The target is retinal rod rhodopsin-sensitive cGMP 3',5'-cyclic phosphodiesterase subunit delta.

Target sequence: MSSDEDRAKEILKGFRLNWMNLRDAESGKVLWQGTDDLSMPEVEHEARVPKKILKCKAVSRELNFSSAEQMEKFRLEQKVYFKGQCLEEWFFEFGFVIPNSTNTWQSLIEAAPESQMMPANVLTGNVVIETKFYDDELLVSTSKVRLFYV

Starting binder sequence: GRRRDPPGGFYVDADNPEKMAVQAEGFAEAYAEDTAGMSREEAAAFLREVVPGMLDPEDEREFVRLILDELFQ

Modelled complex:
């Protein structure tokens, strides 16, 4: 039992992911929006996203979260799995989080050239995004989302 | 991994045999219905049209072979 485990538990207790959208960065059109708290651990979440998202050159992710606890360097590490194999790892940093705040965090996700992309029907149901939520080096939560391209 | 890696990019990794085998399994599952009733030669021709076009010829042949092995096992 460590003070780090207690601190992570306190941060998680006061944390919520309120909503998220995925927007075509070129057109500004919202392609997908979810209000489930996809940061919740212990279950594999599911998300059904439109196939056309795979054709965007870049996707703007807008993530709205609330935190009761102060965080010094809130950040994400995300691994993209295909049928259990890690294909990519992404890193995003928000930074300082004011206690009892609600924030919108915009991140840009650039896509590979379309000619290199596996087809939606190969990807659907086989892609799991594992997200680790950190305050600096302190792991707060690990969550998993399985993607379906519809 | 560096941030420069394409985010959301799910491409065939020809330099990693373990990943390539798993990806071939996914293609076999996805195209099992489309290739049902085809000979191995007919399925190979079909698969060359659906695999990513950026593979060099040797890698394409190996990837298609892996898919065919899954389909015709």
């Amino acid at each position: 039992m460590s003070s780090d485990e207690d601190r992570a538990k306190e941060i998680l207790k006061g944390f919520r992911l309120n909503w998220m959208n995925l927007r075509d960065a070129e057109s500004g059109k919202v392609l997908w929006q979810g209000t489930d708290d996809l940061s919740m651990p212990e279950v594999e979440h599911e998300a059904r996203v439109p196939k056309k998202i795979l054709k965007c050159k870049a996707v703007s992710r807008e993530l709205n979260f609330s935190s009761a606890e102060q965080m010094e360097k809130f950040r994400l590490e995300q691994k993209v799995y295909f049928k259990g194999q890690c294909l990519e790892e992404w890193f995003f940093e928000f930074g300082f989080v004011i206690p009892n705040s609600t924030n919108t965090w915009q991140s840009l996700i650039e896509a590979a050239p379309e000619s290199q992309m596996m087809p939606a029907n190969v990807l659907t149901g086989n892609v799991v995004i594992e997200t680790k939520f950190y305050d600096d080096e302190l792991l707060v939560s690990t969550s998993k989302v399985r993607l379906f391209y519809v | 991994g560096r941030r420069r890696d394409p985010p959301g990019g799910f491409y065939v990794d020809a330099d990693n045999p373990e990943k390539m085998a798993v990806q071939a399994e996914g293609f076999a599952e996805a195209y099992a219905e489309d290739t049902a009733g085809m000979s191995r030669e007919e399925a190979a021709a079909f698969l060359r049209e659906v695999v990513p076009g950026m593979l060099d010829p040797e890698d394409e042949r190996e990837f298609v072979r892996l898919i065919l092995d899954e389909l015709f096992q």

Every structure and outcome here is a model's prediction, and none has been tested experimentally.

## G26A

What consequence does G26A in the binder have for predicted binding? It becomes weaker. G26, in the binder's first helix, grazes target F82, K83 and V122. With alanine there, the model cannot place the binder reliably, so even a methyl group may be too much for this spot.

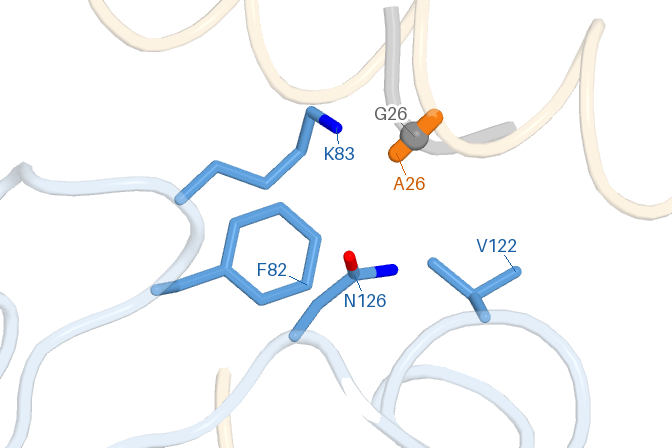
G26A near target F82, K83 and V122, with the old side chain gray, the new one orange and target residues blue. The close-ups each come from a single predicted structure, whose polar contacts are dashed; the description keeps to bonds found in a majority of the models.

## G1Q, P7L and G26A

How is predicted binding affected by G1Q, P7L and G26A together? Negatively. In the starting binder's opening loop, G1 has no lasting contact and P7 rests against target E110. The variant's placement is uncertain, and since G26A alone has that effect, little can be learned about the other substitutions.

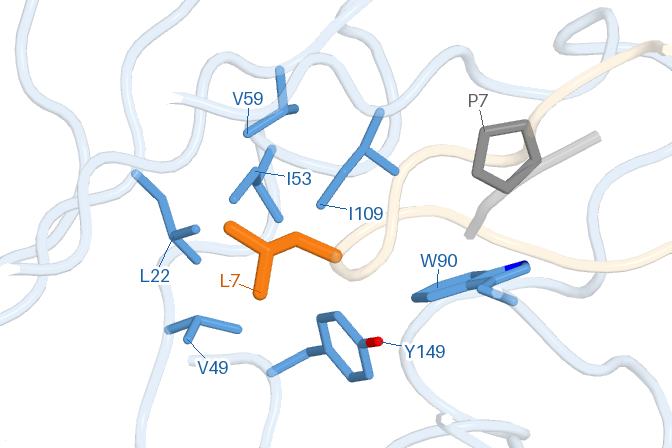
P7L overlaid on the earlier pose, with target I53, V59, W90 and I109.

## E18K, E25Y and Y31Q

Is the variant with E18K, E25Y and Y31Q predicted to bind worse than the starting design? Yes, far worse. In the original helix, E18 brushes target Q85, E25 lies against K83 and Y31 hydrogen-bonds to N121. No dependable binding mode remains, and the three substitutions cannot be judged separately.

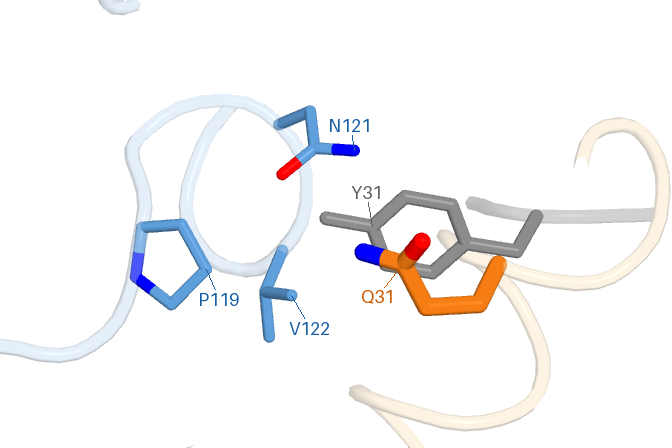
Y31Q beside target P119, N121 and V122.

## G1Q

What does G1Q alone do to expected binding? Essentially nothing. Neither glycine nor glutamine at the binder's tip keeps hold of the target, and the starting design stays in place.

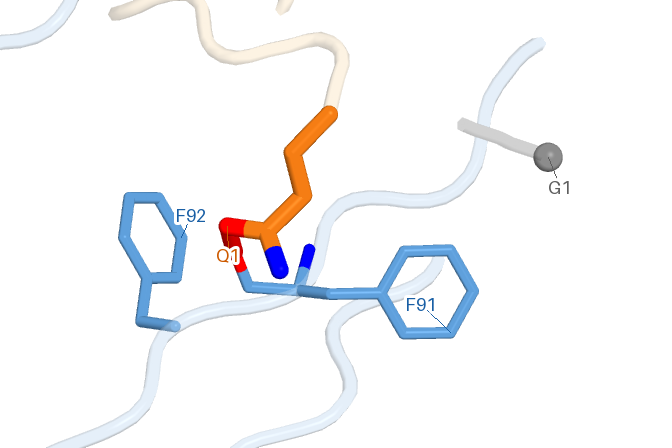
G1Q near target F91 and F92, with the old binder overlaid on the new pose.

## E18R, Y31H and M54F

How is modelled binding affected by E18R, Y31H and M54F? Very negatively. Beforehand, E18 skims target Q85, Y31 bonds to N121 and the binder's loop residue M54 meets S115 and Q116. The model finds no convincing arrangement for the variant. Like the E18K combination, it reverses the charge at 18 and replaces Y31, so either change could be responsible.

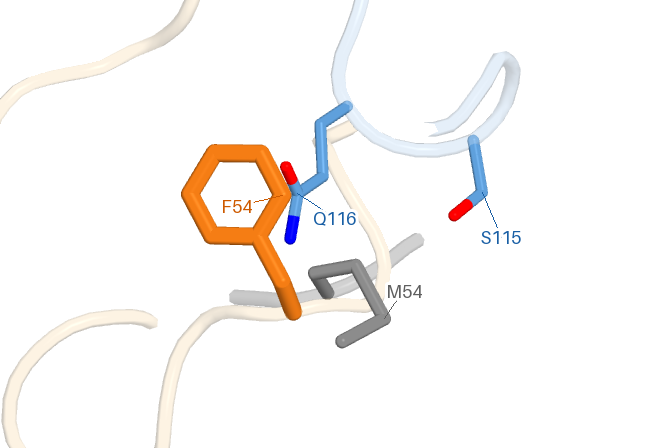
M54F beside target S115 and Q116.

## P6Y, G8Y and Y11M

Is the variant with P6Y, G8Y and Y11M predicted to bind worse than the starting design? No, it is better, and becomes the best design so far. P6 and G8 only skim the target around E88 and W90. In the shifted pose, Y6 hydrogen-bonds to the backbone of target I53 and lies against V59, I109, E110, A111 and M117. Y8 meets target L22, I53 and I129, while its backbone bonds to Y149. M11 keeps Y11's contact with target Q116 and adds A112.

The two rings plausibly help by filling a largely hydrophobic site, though no substitution is isolated here.

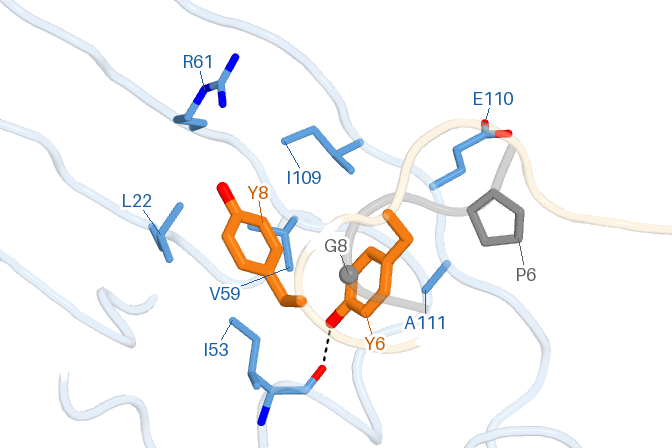
P6Y and G8Y among target L22, I53, V59 and I109, with the old binder overlaid on the new pose.

## Y8G, E18A and E29Y

What consequence do Y8G, E18A and E29Y have for predicted binding? It becomes much weaker, with no trustworthy placement. The variant gives up the ring against target L22, I53 and I129, the glutamate near Q85, and E29's salt bridge to target K83. Losing either the ring or the charge pair could be costly.

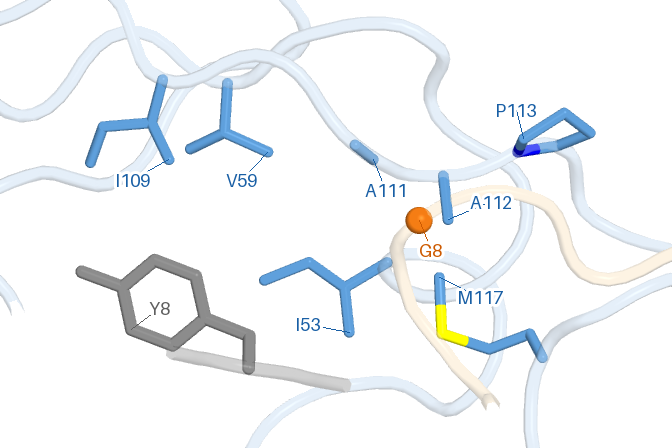
Y8G overlaid on the earlier pose, with target I53, V59, I109 and M117.

## G1Q, P7L and P52A

How is computed binding affected by G1Q, P7L and P52A? Positively, and all three are carried forward. The pose shifts, and where P7 leaned on target W90, L7 makes a backbone-to-backbone hydrogen bond with E110. Q1 now grazes target W105 and Q106, and A52 trades proline's Q116 contact for a light touch on S115. Binder G9, F10 and V12 gain contacts, while Y6 loses its bond to target I53.

Leucine frees the loop from proline's rigid ring and supplies a backbone NH, which may help, but the credit belongs to the set.

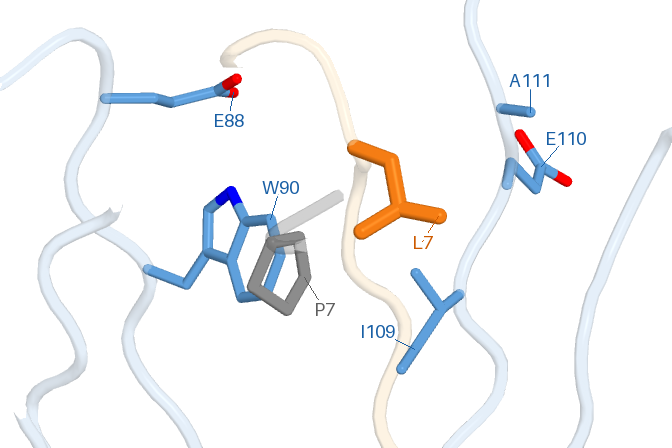
P7L near target W90, I109 and E110, with the old binder overlaid on the new pose.

## E25G

Is the E25G variant expected to bind worse than the best design so far? No, it is about equivalent, and is not kept. The contact with target K83 disappears, while binder F10 gains a backbone bond to E88. Either the glutamate contributes little or the changes offset each other.

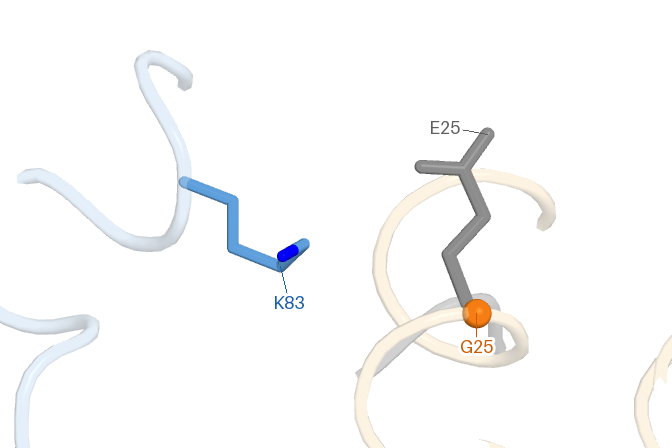
E25G beside target K83.

## F27L

What does F27L do to predicted binding? It weakens it. The helix's F27 covers target M118, P119 and V122, whereas leucine misses P119. This nonpolar patch seems to favor the broader aromatic ring.

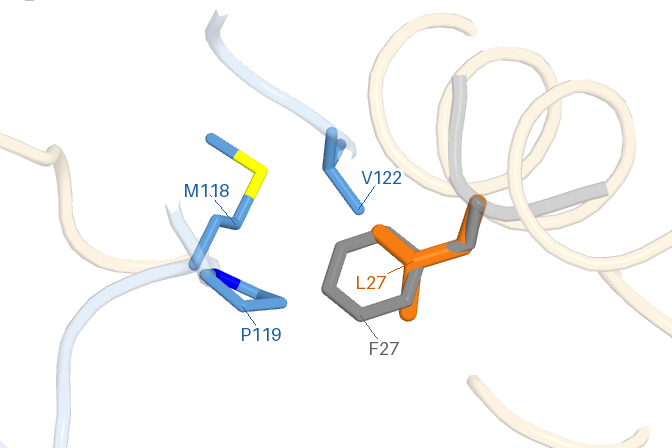
F27L against target M118, P119 and V122.

## Y6I, K19Y and V22E

How is modelled binding affected by Y6I, K19Y and V22E? It suffers badly. Before the changes, Y6 touches target E110, K19 hydrogen-bonds to the C86 backbone and V22 sits against K83 and Q85. Afterwards the binder cannot be positioned with confidence. Removing a ring, replacing the lysine and adding a charge are all possible causes.

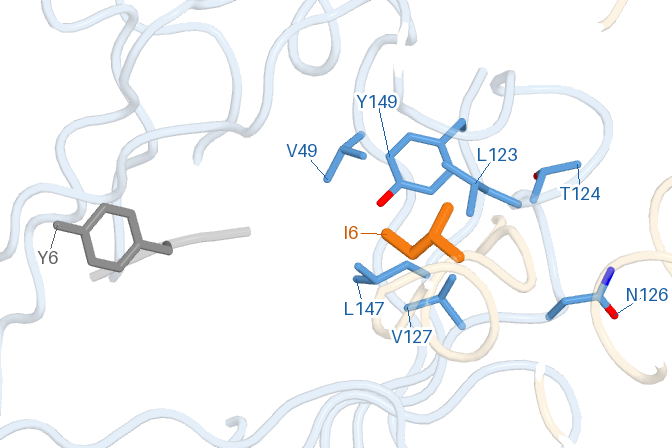
Y6I overlaid on the earlier pose, with target V49, L123, V127 and Y149.

## K19W

Is the K19W variant predicted to bind worse than the best design so far? Yes, far worse. Tryptophan leans on target Q85 but loses the hydrogen bond to the C86 backbone. A slender, flexible lysine probably reaches this strand in a way that a bulky ring cannot.

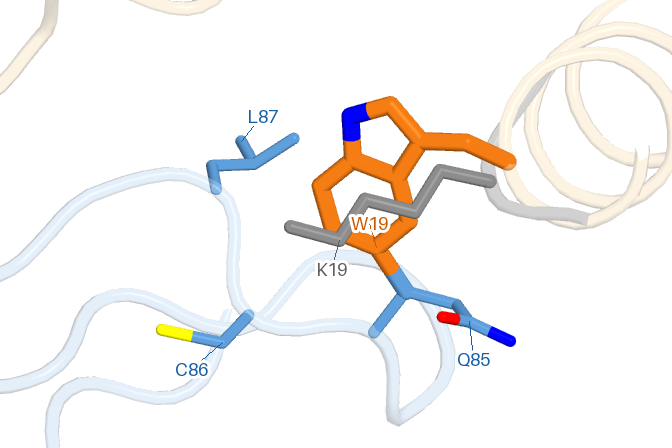
K19W beside target Q85, C86 and L87.

## F10I

What consequence does F10I have for predicted binding? It becomes stronger, making this the best design so far. Both loop residues touch target L123 and bond backbone to backbone with M118, but isoleucine exchanges L54, M117 and V127 for V80, F82, L87 and M118. As the pose shifts, binder Y6 regains its bond to target I53, although G9 loses its bond to E88 and D5 approaches that like charge. The compact, branched side chain may let the whole loop settle better.

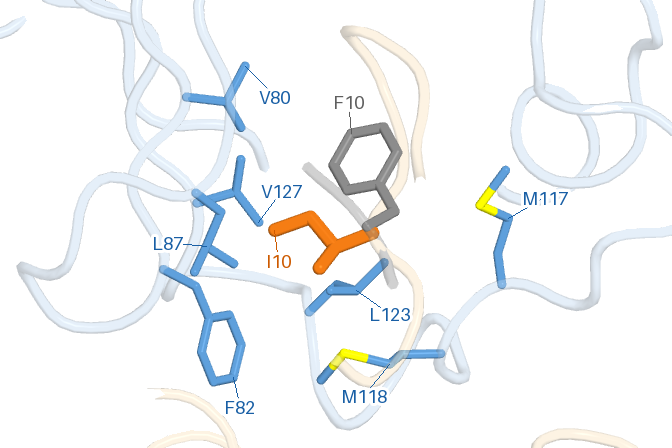
F10I among target V80, F82, L87, M118 and L123.

## K19R

How is expected binding affected by K19R? Negatively. Arginine keeps the bond to target C86 and the L87 contact, and adds Q85, yet binder Y6 loses its hold on target I53. Charge and a hydrogen bond are apparently not enough. Like tryptophan, arginine has a larger end group than lysine, which may disturb the fit.

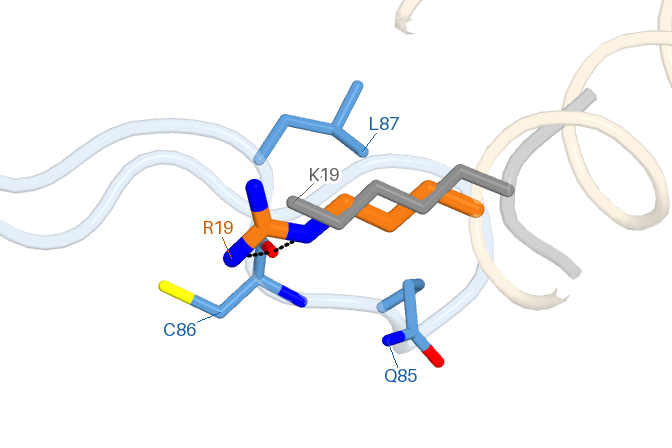
K19R beside target Q85, C86 and L87.

## V22L

Is the V22L variant predicted to bind worse than the best design so far? Yes, it is worse. The helix's V22 touches target K83 and Q85, while leucine keeps only Q85, although binder L7 gains a contact with V80. The shorter valine seems better shaped for this turn in the target.

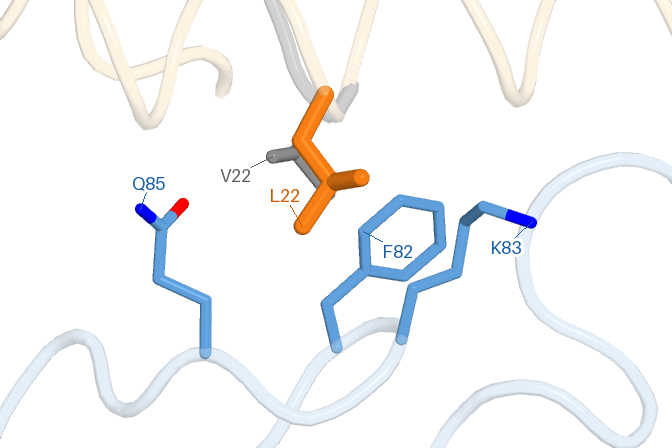
V22L near target F82, K83 and Q85.

## Y8N, I10F and M11Y

What do Y8N, I10F and M11Y do to computed binding? They weaken it. N8 makes a backbone bond to target E88 but gives up tyrosine's contacts with L22, I53, V59, I109, I129 and Y149. F10 returns to target L54, M117 and V127, leaving F82 and L87. Y11 swaps S115 for A112, Q116 and M117, with a bond to the A112 backbone. These gains probably cannot repay losing the ring at 8 and undoing F10I.

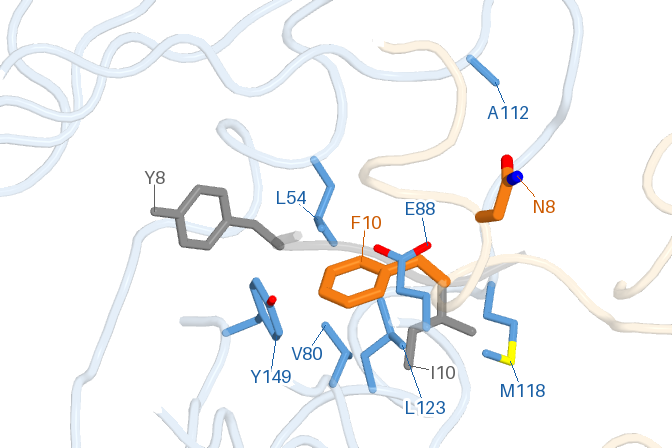
I10F and Y8N with target L54, V80, E88, M118 and Y149.

## V12I

How is predicted binding affected by V12I? Positively, and the substitution is kept. Both loop residues rest on target M118, so the contacts do not explain the gain. The extra carbon may simply cover the methionine more fully.

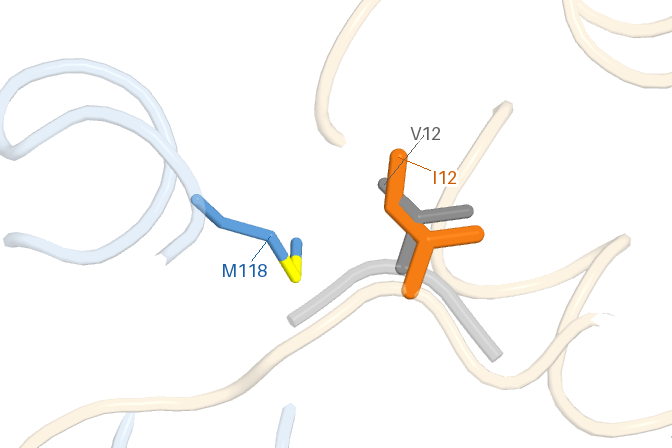
V12I against target M118.

## Y8Q

Is the Y8Q variant expected to bind worse than the best design so far? Yes, far worse. Tyrosine nestles among target L22, I53, V59, I109 and I129, with its backbone bonded to Y149, whereas glutamine holds no lasting contact. The pose moves, and binder D5 and Y6 lose their bonds to target A112 and I53. This lone substitution suggests that the ring anchors the loop, a role a polar amide cannot fill.

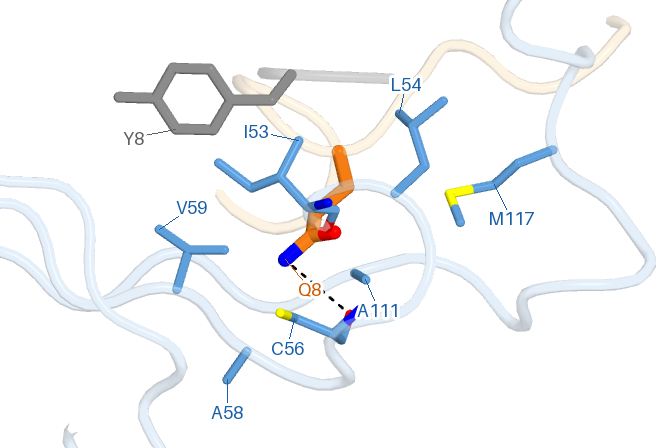
Y8Q near target I53, L54, V59 and M117.

## D5S, Y31V and M54I

What consequence do D5S, Y31V and M54I have for predicted binding? It becomes much weaker. S5 removes the like-charge pairing with target E88 but also loses a backbone bond to it. V31 cannot make tyrosine's bond to N121, and I54 keeps P119 while adding Q116. Binder M11 and I12 gain contacts, but V22, Q23 and E25 pull away from target F82 and K83. A loosened helix is a plausible cause, though no one substitution can be blamed.

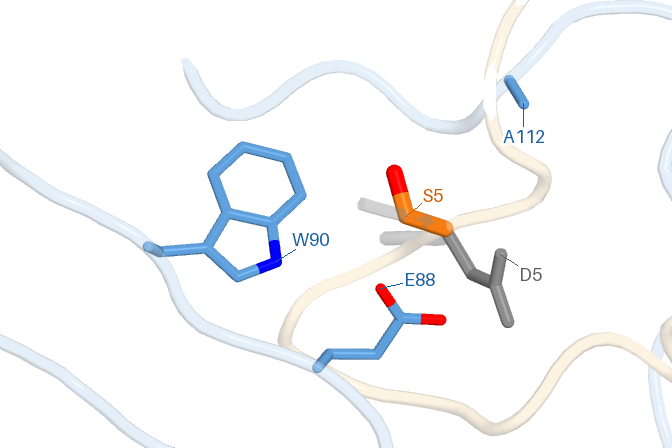
D5S near target E88, W90 and A112.

## What the target favors

The best design overall carries G1Q, P6Y, P7L, G8Y, F10I, Y11M, V12I and P52A. It is predicted to bind far better than the start, with a confidently modelled interface.

Final binder sequence: QRRRDYLYGIMIDADNPEKMAVQAEGFAEAYAEDTAGMSREEAAAFLREVVAGMLDPEDEREFVRLILDELFQ

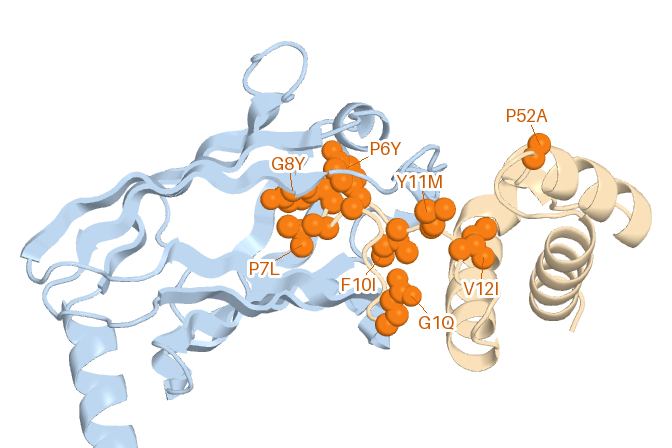
The final complex, with the target pale blue, the binder pale orange and side chains that differ from the start as orange spheres.

The predictions favor a binder loop that fills the target's hydrophobic site. Y8, against target L22, I53, V59, I109 and I129, has the clearest support. Beside it, Y6 bonds to the target's I53 backbone and L7 meets W90 and F92, though neither is tested alone. Isoleucine is preferred at binder position 10, against target V80, F82 and L87, and at 12, against M118.

Along the binder's helix, the predictions favor lysine at 19 for the target's C86 backbone, valine at 22, glycine at 26 and phenylalanine at 27 over target M118, P119 and V122. Binder E29 and Y31, paired with target K83 and N121, seem worth keeping, although they change only in combinations. Positions 1 and 25 appear tolerant. The changes to avoid are small or polar replacements for the ring at 8, extra bulk at 19, 22 or 26, and trading the ring at 27 for leucine.